# An antibody Fv against a cyanobacterial DUF2288 protein

The surface we are looking at is made of strands and a neighbouring helix, with a hydrophobic patch bordered by acidic side chains. It belongs to a DUF2288 domain-containing protein from an unclassified Cyanobacterium, and an antibody Fv covered it mainly with its heavy-chain loops. Every structure and binding effect here was computed, so however believable they look, none was measured.

Target: MSDLKTQLQEQIAEIDWKDLIPHAQRDVIIVVHDNLDLIEVANAIALNDTKTIENLISEQLIQKPNTEQLSQWNSQPTTQFQTVIVQPFVLIKNCQ

Starting Fv: VH: QVQLVQSGAEVKKPGSSVKVSCKASGGAFTMATFSWVRQAPGQGLEWMGGILPFSGTINYAQKFQGRVTITADESTSTAYMELSSLRSEDTAVYYCARTNIRDSRQRFLAIWGQGTMVTVSS VL: DIQMTQSPSTLSASVGDRVTITCRASQSISDYLAWYQQKPGKAPKLLIYKADTLQSGVPSRFSGSGSGTEFTLTISSLQPDDFATYYCQQGYSYILTFGGGTKVEIK

Co-folded model of the target and the binder:
Amino acid sequence: MSDLKTQLQEQIAEIDWKDLIPHAQRDVIIVVHDNLDLIEVANAIALNDTKTIENLISEQLIQKPNTEQLSQWNSQPTTQFQTVIVQPFVLIKNCQ
Amino acid sequence: QVQLVQSGAEVKKPGSSVKVSCKASGGAFTMATFSWVRQAPGQGLEWMGGILPFSGTINYAQKFQGRVTITADESTSTAYMELSSLRSEDTAVYYCARTNIRDSRQRFLAIWGQGTMVTVSS
Amino acid sequence: DIQMTQSPSTLSASVGDRVTITCRASQSISDYLAWYQQKPGKAPKLLIYKADTLQSGVPSRFSGSGSGTEFTLTISSLQPDDFATYYCQQGYSYILTFGGGTKVEIK
């Protein structure tokens, strides 16, 4: 468990939206709410913790990008996101 | 510990091309940027370009635009730089380098390969 | 491209001296400035990034300061291992650029 979180921590990067566009086009982006820890969400997905994932979805704490978000980010392609890969998904969270 | 190991020295004729490889081990490849920097004998450092394997985004220094091609192969964790239409002034040591901050931009070059000497002579 | 002007180009010093090298950017680069040390026949070594942050394993006698357009590298008490060439580099833009270098030689 701590080994998996350590591996995920080592894979976090701050990525410009323009570099996320190819992954958004493949519909693999998951947007994580600003109040959540990106690694905790990534770990839950990597371990297939179905109960936690279902709760996060039902509370709208993780979502696919909506049309308004995509339009906004496409107009500001240098906007950066904390990003981690949990195959096949790419999880993103706003930087400050 | 992250290591970058480059291909061996090359002797080339003017007008030909050279392709240098840079194999990364001991660290994440996909989310790191990789840069190519050259240094002619007795001269300073000159950044040529860099790549983010995650998106395939490449940035080239204007001086090399049109002559340099940078690629990455995730399956082998190897970055490549190919310089075409070689001239005698392209004689230099060519380094690959990787950032210490995981960012889609190159920022700072913390990990360096051993260098590859490319000599262009007739 | 952001031009990096480094001075002096050559510096003679004795062991124990305080050494200061300056670097000026043609436009503001915030604190996205790195310093490298290079010895003959070797790859450059990152000393300082983000203007003032020491890379792991770098002796504390090295320090960096500055932001915007003007930056300094200071060696508080020069050691024999410090005779080398030093380069600054901006990491602000997508296109990286280096200063021309400063060779620190034994007096």

Antibody residues carry H: or L: for the heavy or light chain and are numbered sequentially along each chain, while target residues have no prefix. Each mutant was made from, and compared with, the best design up to that point, which we will call the parent.

At the start, H:M31 in CDR-H1 lay against A13, I15, T83 and I85. In CDR-H2, H:F54 nestled among I15, L20, H23, I85 and V90, while H:S55 and H:T57 hydrogen-bonded to D19. CDR-H3 paired its backbone with E14 through H:R102 and H:S104, and H:R105 formed a salt bridge with D16. From the light chain, L:Y94 reached D16 and K18.

## H:R102V

We begin in CDR-H3, where H:R102V gave a much poorer predicted binder. The arginine had shared a main-chain hydrogen bond with E14, and with valine the complex could not be placed reliably. Valine has the same backbone groups, so perhaps its short, branched, uncharged side chain suited this acidic edge badly. The starting design remained the parent.

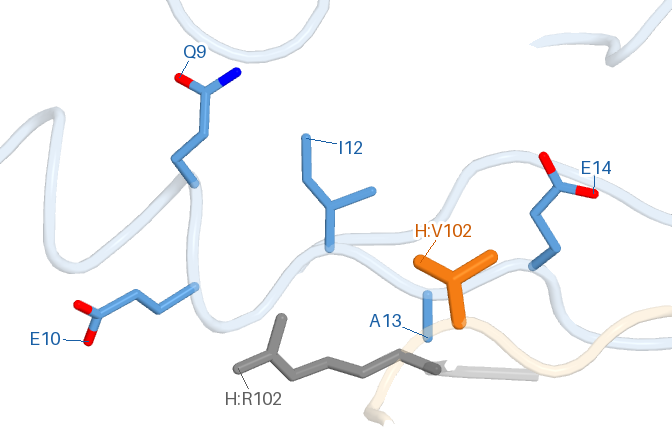
H:R102V laid onto the parent's pose near E10, A13 and E14, with the old side chain gray, the new one orange and target residues blue. These views use one predicted model apiece and draw its polar contacts as dashes; a bond that most other predictions lack is treated as absent in the text.

## H:L52F

With H:L52F in CDR-H2, computed binding went up. Leucine had rested against D19 alone, whereas the larger ring also reached I15, plausibly covering more of the hydrophobic patch. The gain came even though H:M31 let go of A13 and T83 and L:Y94 lost its hydrogen bond to D16. This mutant became the parent.

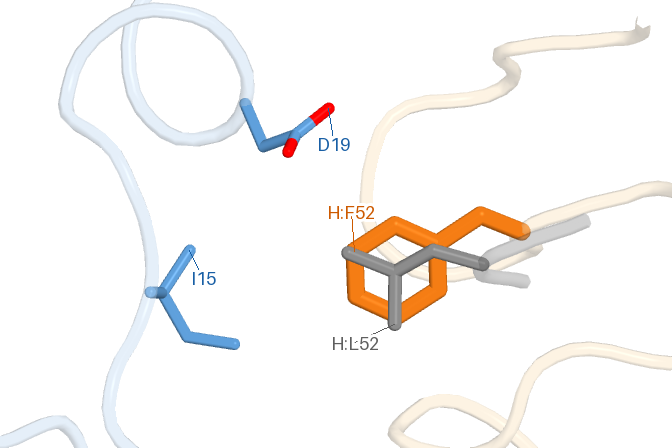
H:L52F beside I15 and D19.

## H:M31R, H:I101G, H:R102K and H:D103S

Together, H:M31R, H:I101G, H:R102K and H:D103S made a better predicted binder. H:R31 gave up I15, stayed against I85 and hydrogen-bonded to the backbone of Q11 and T83. In CDR-H3, H:G101 only grazed the target, as isoleucine had, and H:K102 kept the main-chain bond to E14, although H:S104 lost a bond to that residue's backbone.

Serine at H:103 gave up a hydrogen bond to Q80 but removed a negative charge next to E14, which may have relieved repulsion. We cannot divide the credit, and all four changes were carried forward.

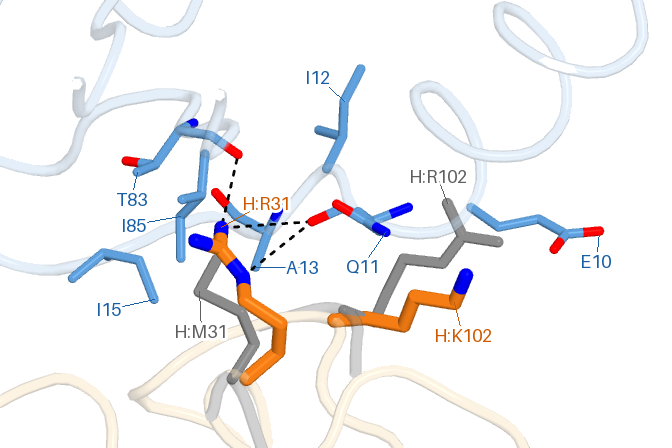
H:M31R and H:R102K with E10, Q11, T83 and I85.

## H:S103L and H:R105K

The pair H:S103L and H:R105K was far less likely to bind, by the model. The serine had only brushed E14 and Q80, but H:R105 had formed the D16 salt bridge, hydrogen-bonded to the T78 backbone and leaned on Q80. No trustworthy arrangement emerged for the mutant. Lysine keeps the charge without arginine's broad hydrogen-bonding head, and leucine adds a greasy group to a polar spot, so either could have been responsible. Both were dropped.

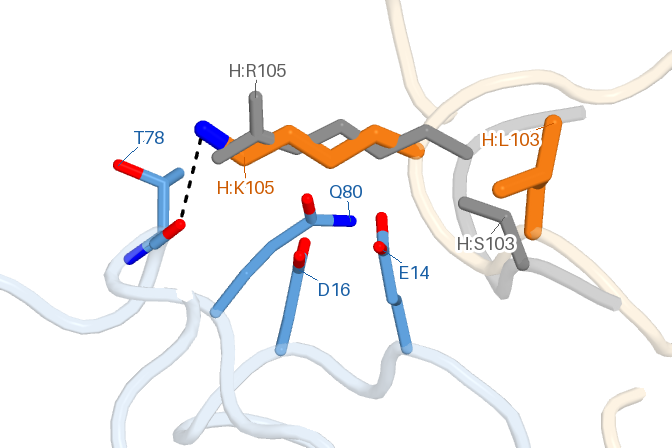
H:S103L and H:R105K near E14, D16, T78 and Q80.

## H:Q106L

Next along CDR-H3, H:Q106L raised computed binding. Neither glutamine nor leucine made lasting contact with the target, so the contacts do not explain the gain. An effect on the loop's own shape is one possibility. The leucine joined the parent.

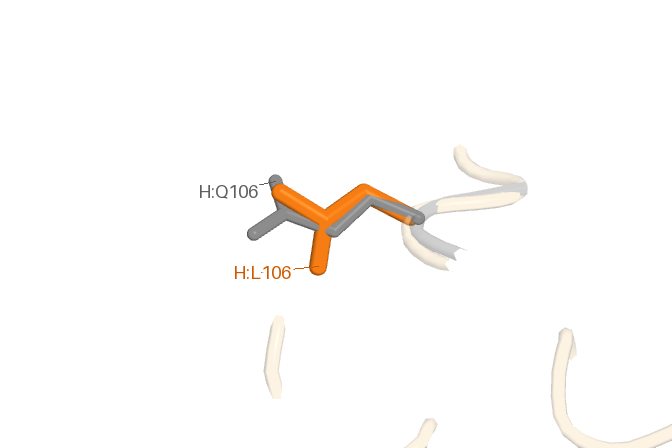
H:Q106L, with no target residue close enough to be drawn.

## H:S103R

H:S103R was a poorer predicted binder. In this parent the serine hydrogen-bonded to Q80, and arginine traded that for a salt bridge and close contact with E14. Meanwhile H:R31 lost its hydrogen bonds to T83. An attractive new charge pair apparently did not repay what was disturbed, and the serine stayed.

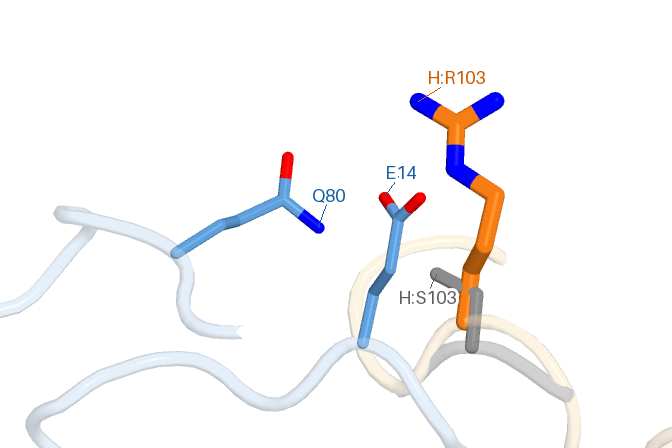
H:S103R with E14 and Q80.

## H:S103Y and L:Y94K

When H:S103Y was combined with L:Y94K, computed binding fell steeply. The new tyrosine lay against E14 in place of the serine's bond to Q80, and the lysine in CDR-L3 lost the faint contact its predecessor had with D16 and K18. Elsewhere, H:F52 slipped off I15 and H:R107 came near the like-charged K18. Weaker packing and repulsion may both have contributed, and neither change was kept.

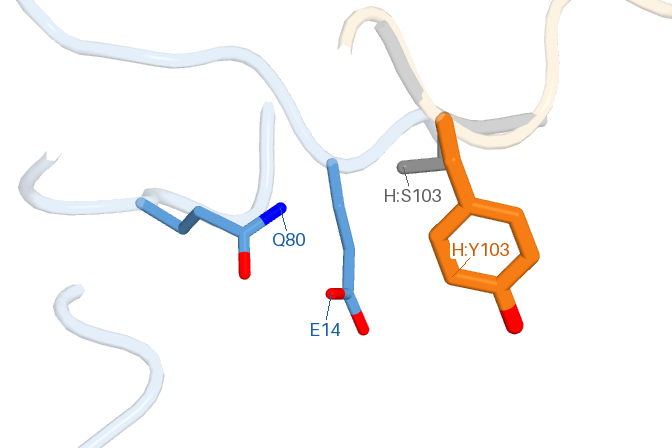
H:S103Y next to E14 and Q80.

## H:T30L, H:R31Y, H:F54I and H:S104Y

The combination of H:T30L, H:R31Y, H:F54I and H:S104Y was a far poorer predicted binder. H:T30 had only skimmed I85, but the others were well engaged: H:R31 bonded to Q11 and T83, H:F54 filled the hydrophobic patch, and H:S104 lay against I15 while bonding to the backbone of E14 and D16. The mutant's position on the target was uncertain, and with all three heavy-chain loops altered we cannot single out a cause. The parent stood.

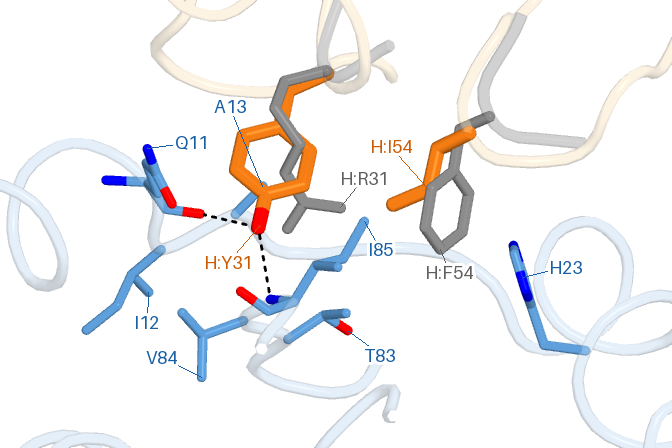
H:R31Y and H:F54I near Q11, H23, T83 and I85.

## H:T30Y, H:R31G, H:S103P and H:S104N

With H:T30Y, H:R31G, H:S103P and H:S104N, computed binding went down sharply. Again there was no dependable model of the complex, so we can only reason from the parent. Tyrosine added bulk near I85, and glycine removed the side chain that had reached Q11 and T83. Proline could not make serine's bond to Q80 and may have bent the loop, just where asparagine enlarged the residue beside I15. The set was discarded.

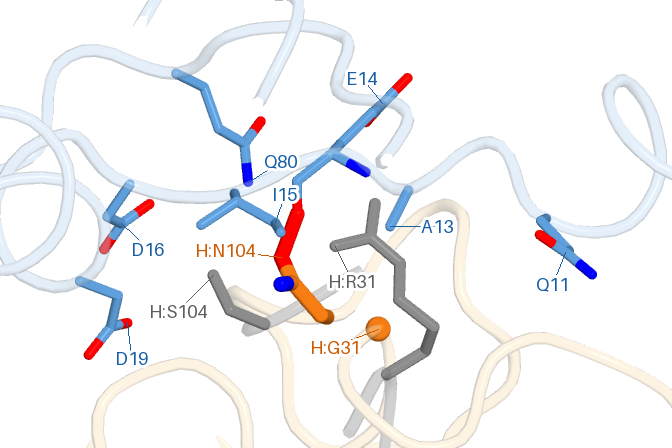
H:R31G and H:S104N with Q11, E14, I15 and D16.

## H:S103G and H:S104E

Changing the two serines, with H:S103G and H:S104E, left the Fv much less likely to bind, by the model, and without a credible docked structure. Glycine removed the hydroxyl that had bonded to Q80. Glutamate put a long, negative side chain where a small one had sat close to E14, I15 and D16, so crowding and repulsion are reasonable suspects. The parent kept both serines.

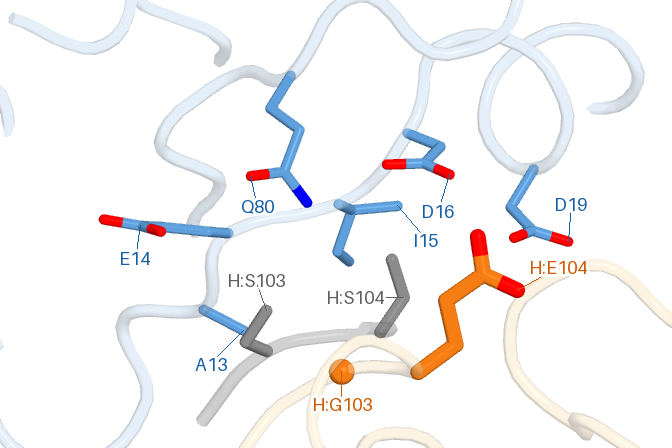
H:S103G and H:S104E near E14, I15, D16 and Q80.

## H:R31M and H:T57S

H:R31M, which restored the original methionine, together with H:T57S gave a better predicted binder. Arginine's hydrogen bonds to Q11 and T83 gave way to methionine lying across A13, T83 and I85. H:S57 lost threonine's bond to D19, keeping only a light touch on K18 and D19. Around them, H:T30 settled against I85 and H:F54 extended to T83.

Notice that hydrogen bonds were lost while packing spread, which suggests that this patch rewards nonpolar cover. Neither change was tested alone, and both entered the parent.

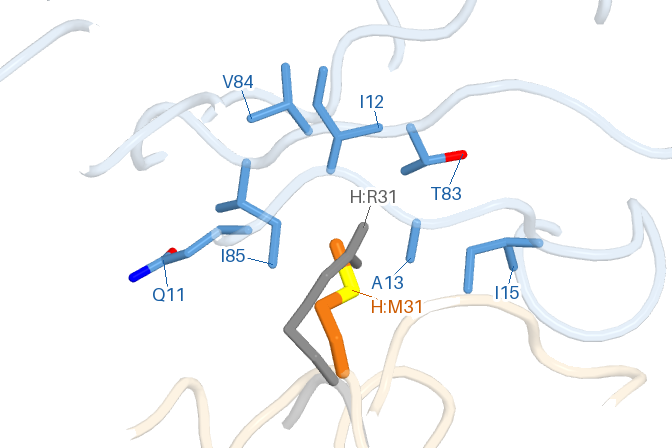
H:R31M with Q11, A13, T83 and I85.

## H:F54Y

H:F54Y added just a hydroxyl, and computed binding dropped a long way. Tyrosine kept I15, L20, H23 and I85, along with the main-chain bond to H23, but lost D19, T83 and V90. H:F52 also left I15, and a new hydrogen bond from L:Y94 to K18 did not compensate. The likely reading is that this hydrophobic pocket had no place for a polar tip. Phenylalanine was retained.

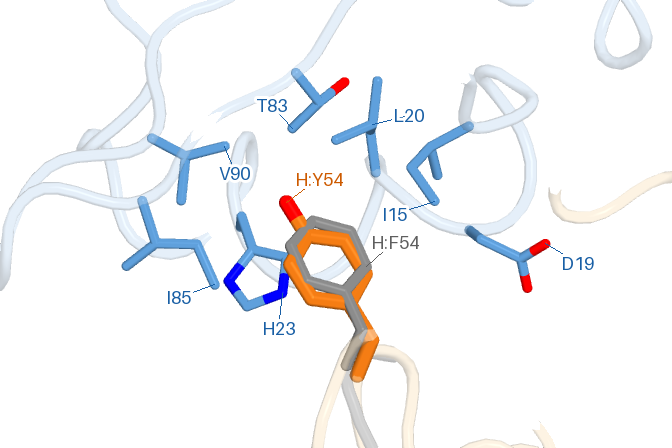
H:F54Y among I15, D19, L20, H23, T83, I85 and V90.

## H:F52N and H:K102R

The mutant carrying H:F52N and H:K102R was a much poorer predicted binder. Asparagine lost I15 and hardly reached D19. H:K102 had bonded to the backbone of E10 and E14, whereas arginine merely brushed Q11, A13 and I15. H:T30, H:M31 and H:F54 also lost their contacts with I85, A13 and T83, respectively. Losing the ring fits what H:L52F suggested, but the arginine may share the blame. Neither was adopted.

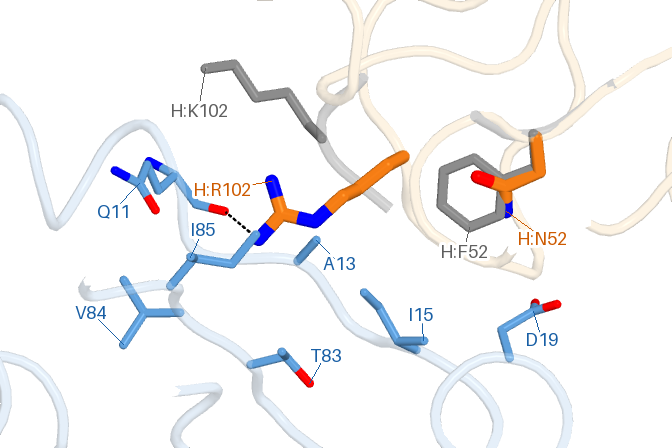
H:F52N and H:K102R near Q11, A13, I15 and D19, with the parent laid onto the new pose.

## H:R105H

H:R105H made the Fv far less likely to bind, by the model. The shorter, mostly neutral histidine hydrogen-bonded to Q80 but lost the D16 salt bridge and the bond to T78. H:R107 and L:Y94 took up D16 and H:M31 shifted from A13 to I15, while H:T30 left I85 and H:F54 left T83. It appears that the interface rearranged, and that other partners for D16 could not stand in. The arginine stayed.

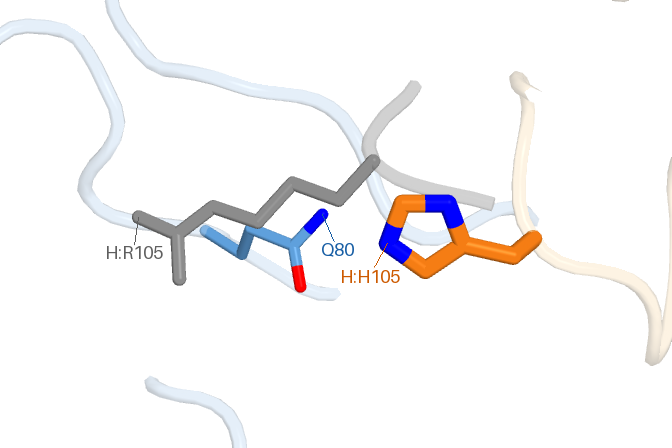
H:R105H beside Q80, with the parent laid onto the new pose.

## L:Y94L

On the light chain, L:Y94L left computed binding about level. Tyrosine had rested against K18, leucine only grazed it, and H:R107 moved near that same positive charge. The ring's contact seemed to contribute little in this parent, which was left as it was.

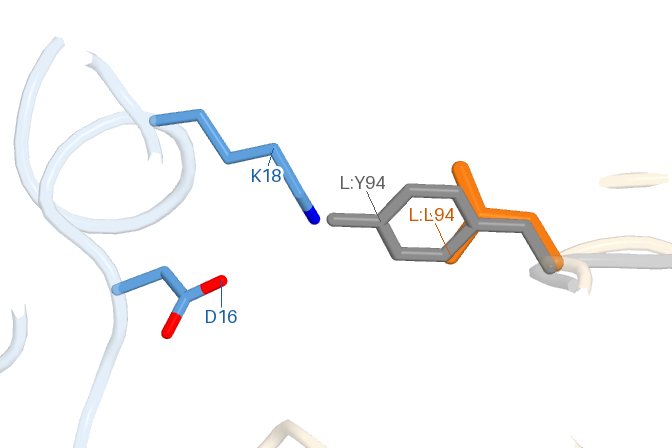
L:Y94L near D16 and K18.

## H:S103N

H:S103N was about as likely to bind as the parent, by the model. Serine had been only loosely in touch with E14 and Q80, whereas asparagine hydrogen-bonded to both and lay against E14, and H:M31 gained Q11. The extra contacts brought no clear benefit, perhaps because exposed polar groups are already well served by water. Serine was kept.

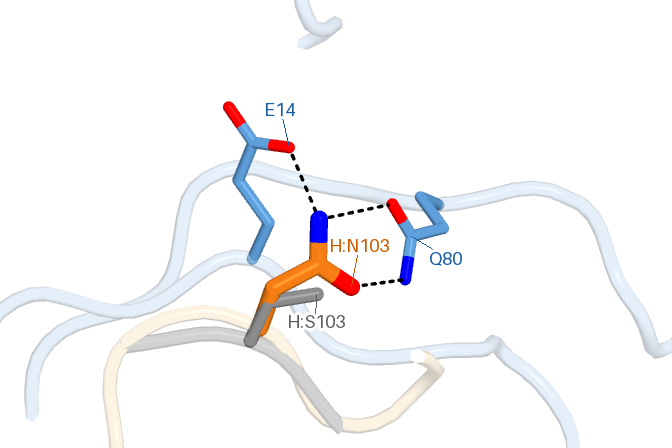
H:S103N with E14 and Q80.

## H:S103D and H:R105S

Computed binding went down with H:S103D and H:R105S. Aspartate made no persistent contact, and H:S105 only skimmed E14, giving up arginine's hold on D16, T78 and Q80. H:S104 gained contacts with A13 and E14 and H:M31 moved from A13 to I15, but H:T30 left I85 and H:F54 left D19.

A more negative loop plausibly suited this acidic edge less well. Yet the fall was smaller than with H:R105H, so the missing salt bridge cannot by itself account for the size of both losses. The parent was unchanged.

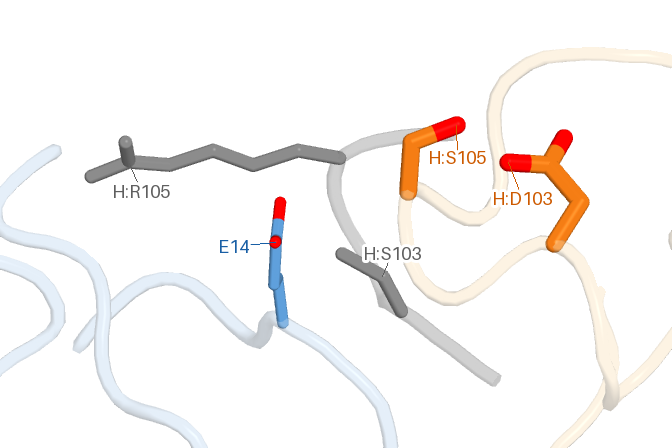
H:S103D and H:R105S near E14, with the parent laid onto the new pose.

## H:G101I and H:K102R

Restoring two starting residues, with H:G101I and H:K102R, produced a far poorer predicted binder. Isoleucine lost glycine's slight contact with I12 and A13, while arginine kept the bonds to the E10 and E14 backbone and added contact with A13. These contacts do little to explain the drop. The loop may have needed glycine's flexibility or preferred lysine, and both stayed in place.

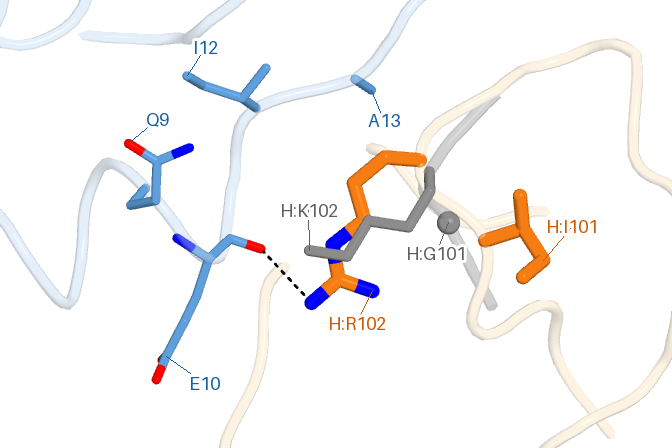
H:G101I and H:K102R with Q9, E10, I12 and A13.

## The resulting design

The best design overall was the one reached with H:R31M and H:T57S. It differed from the start by H:L52F, H:T57S, H:I101G, H:R102K, H:D103S and H:Q106L, and it was a far better predicted binder, with a confidently modelled interface.

Final Fv: VH: QVQLVQSGAEVKKPGSSVKVSCKASGGAFTMATFSWVRQAPGQGLEWMGGIFPFSGSINYAQKFQGRVTITADESTSTAYMELSSLRSEDTAVYYCARTNGKSSRLRFLAIWGQGTMVTVSS VL: DIQMTQSPSTLSASVGDRVTITCRASQSISDYLAWYQQKPGKAPKLLIYKADTLQSGVPSRFSGSGSGTEFTLTISSLQPDDFATYYCQQGYSYILTFGGGTKVEIK

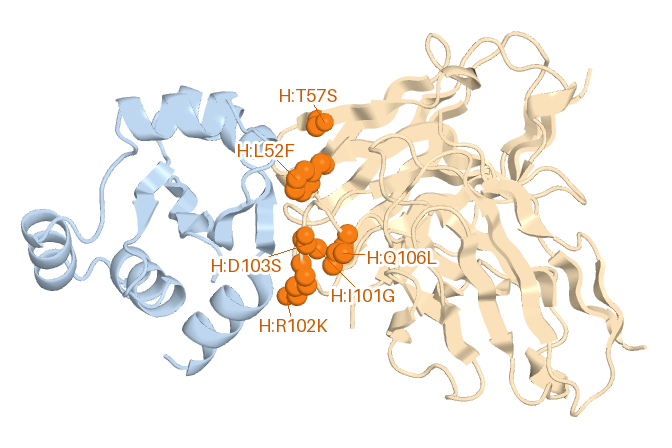
The whole final complex, with the target pale blue, the binder pale orange and the side chains that differ from the start as orange spheres.

## What this target wants

So what did the predictions favor? On the patch around A13, I15, L20, I85 and V90, they favored nonpolar cover, from phenylalanines at H:52 and H:54 and, with less direct evidence, methionine at H:31. Beside it, H:S55 supplied a hydrogen bond to D19.

Along the acidic strand, they favored a CDR-H3 that paired its backbone with E14, with a long positive residue at H:102 and arginine at H:105 reaching D16, T78 and Q80. Glycine at H:101, lysine at H:102 and serine at H:104 looked worth keeping, though their support came only from combined changes. H:103 did best with a small, neutral polar residue, serine or asparagine. Leucine at H:106 helped without a lasting target contact, and L:94 accepted either tyrosine or leucine.

The predictions argued against a hydroxyl on the H:54 ring, valine at H:102 and replacing H:R105, and more tentatively against bulk at H:103 or H:104 and negative charge near E14 and D16. New hydrogen bonds and salt bridges did not ensure better computed binding, especially when contacts elsewhere were lost.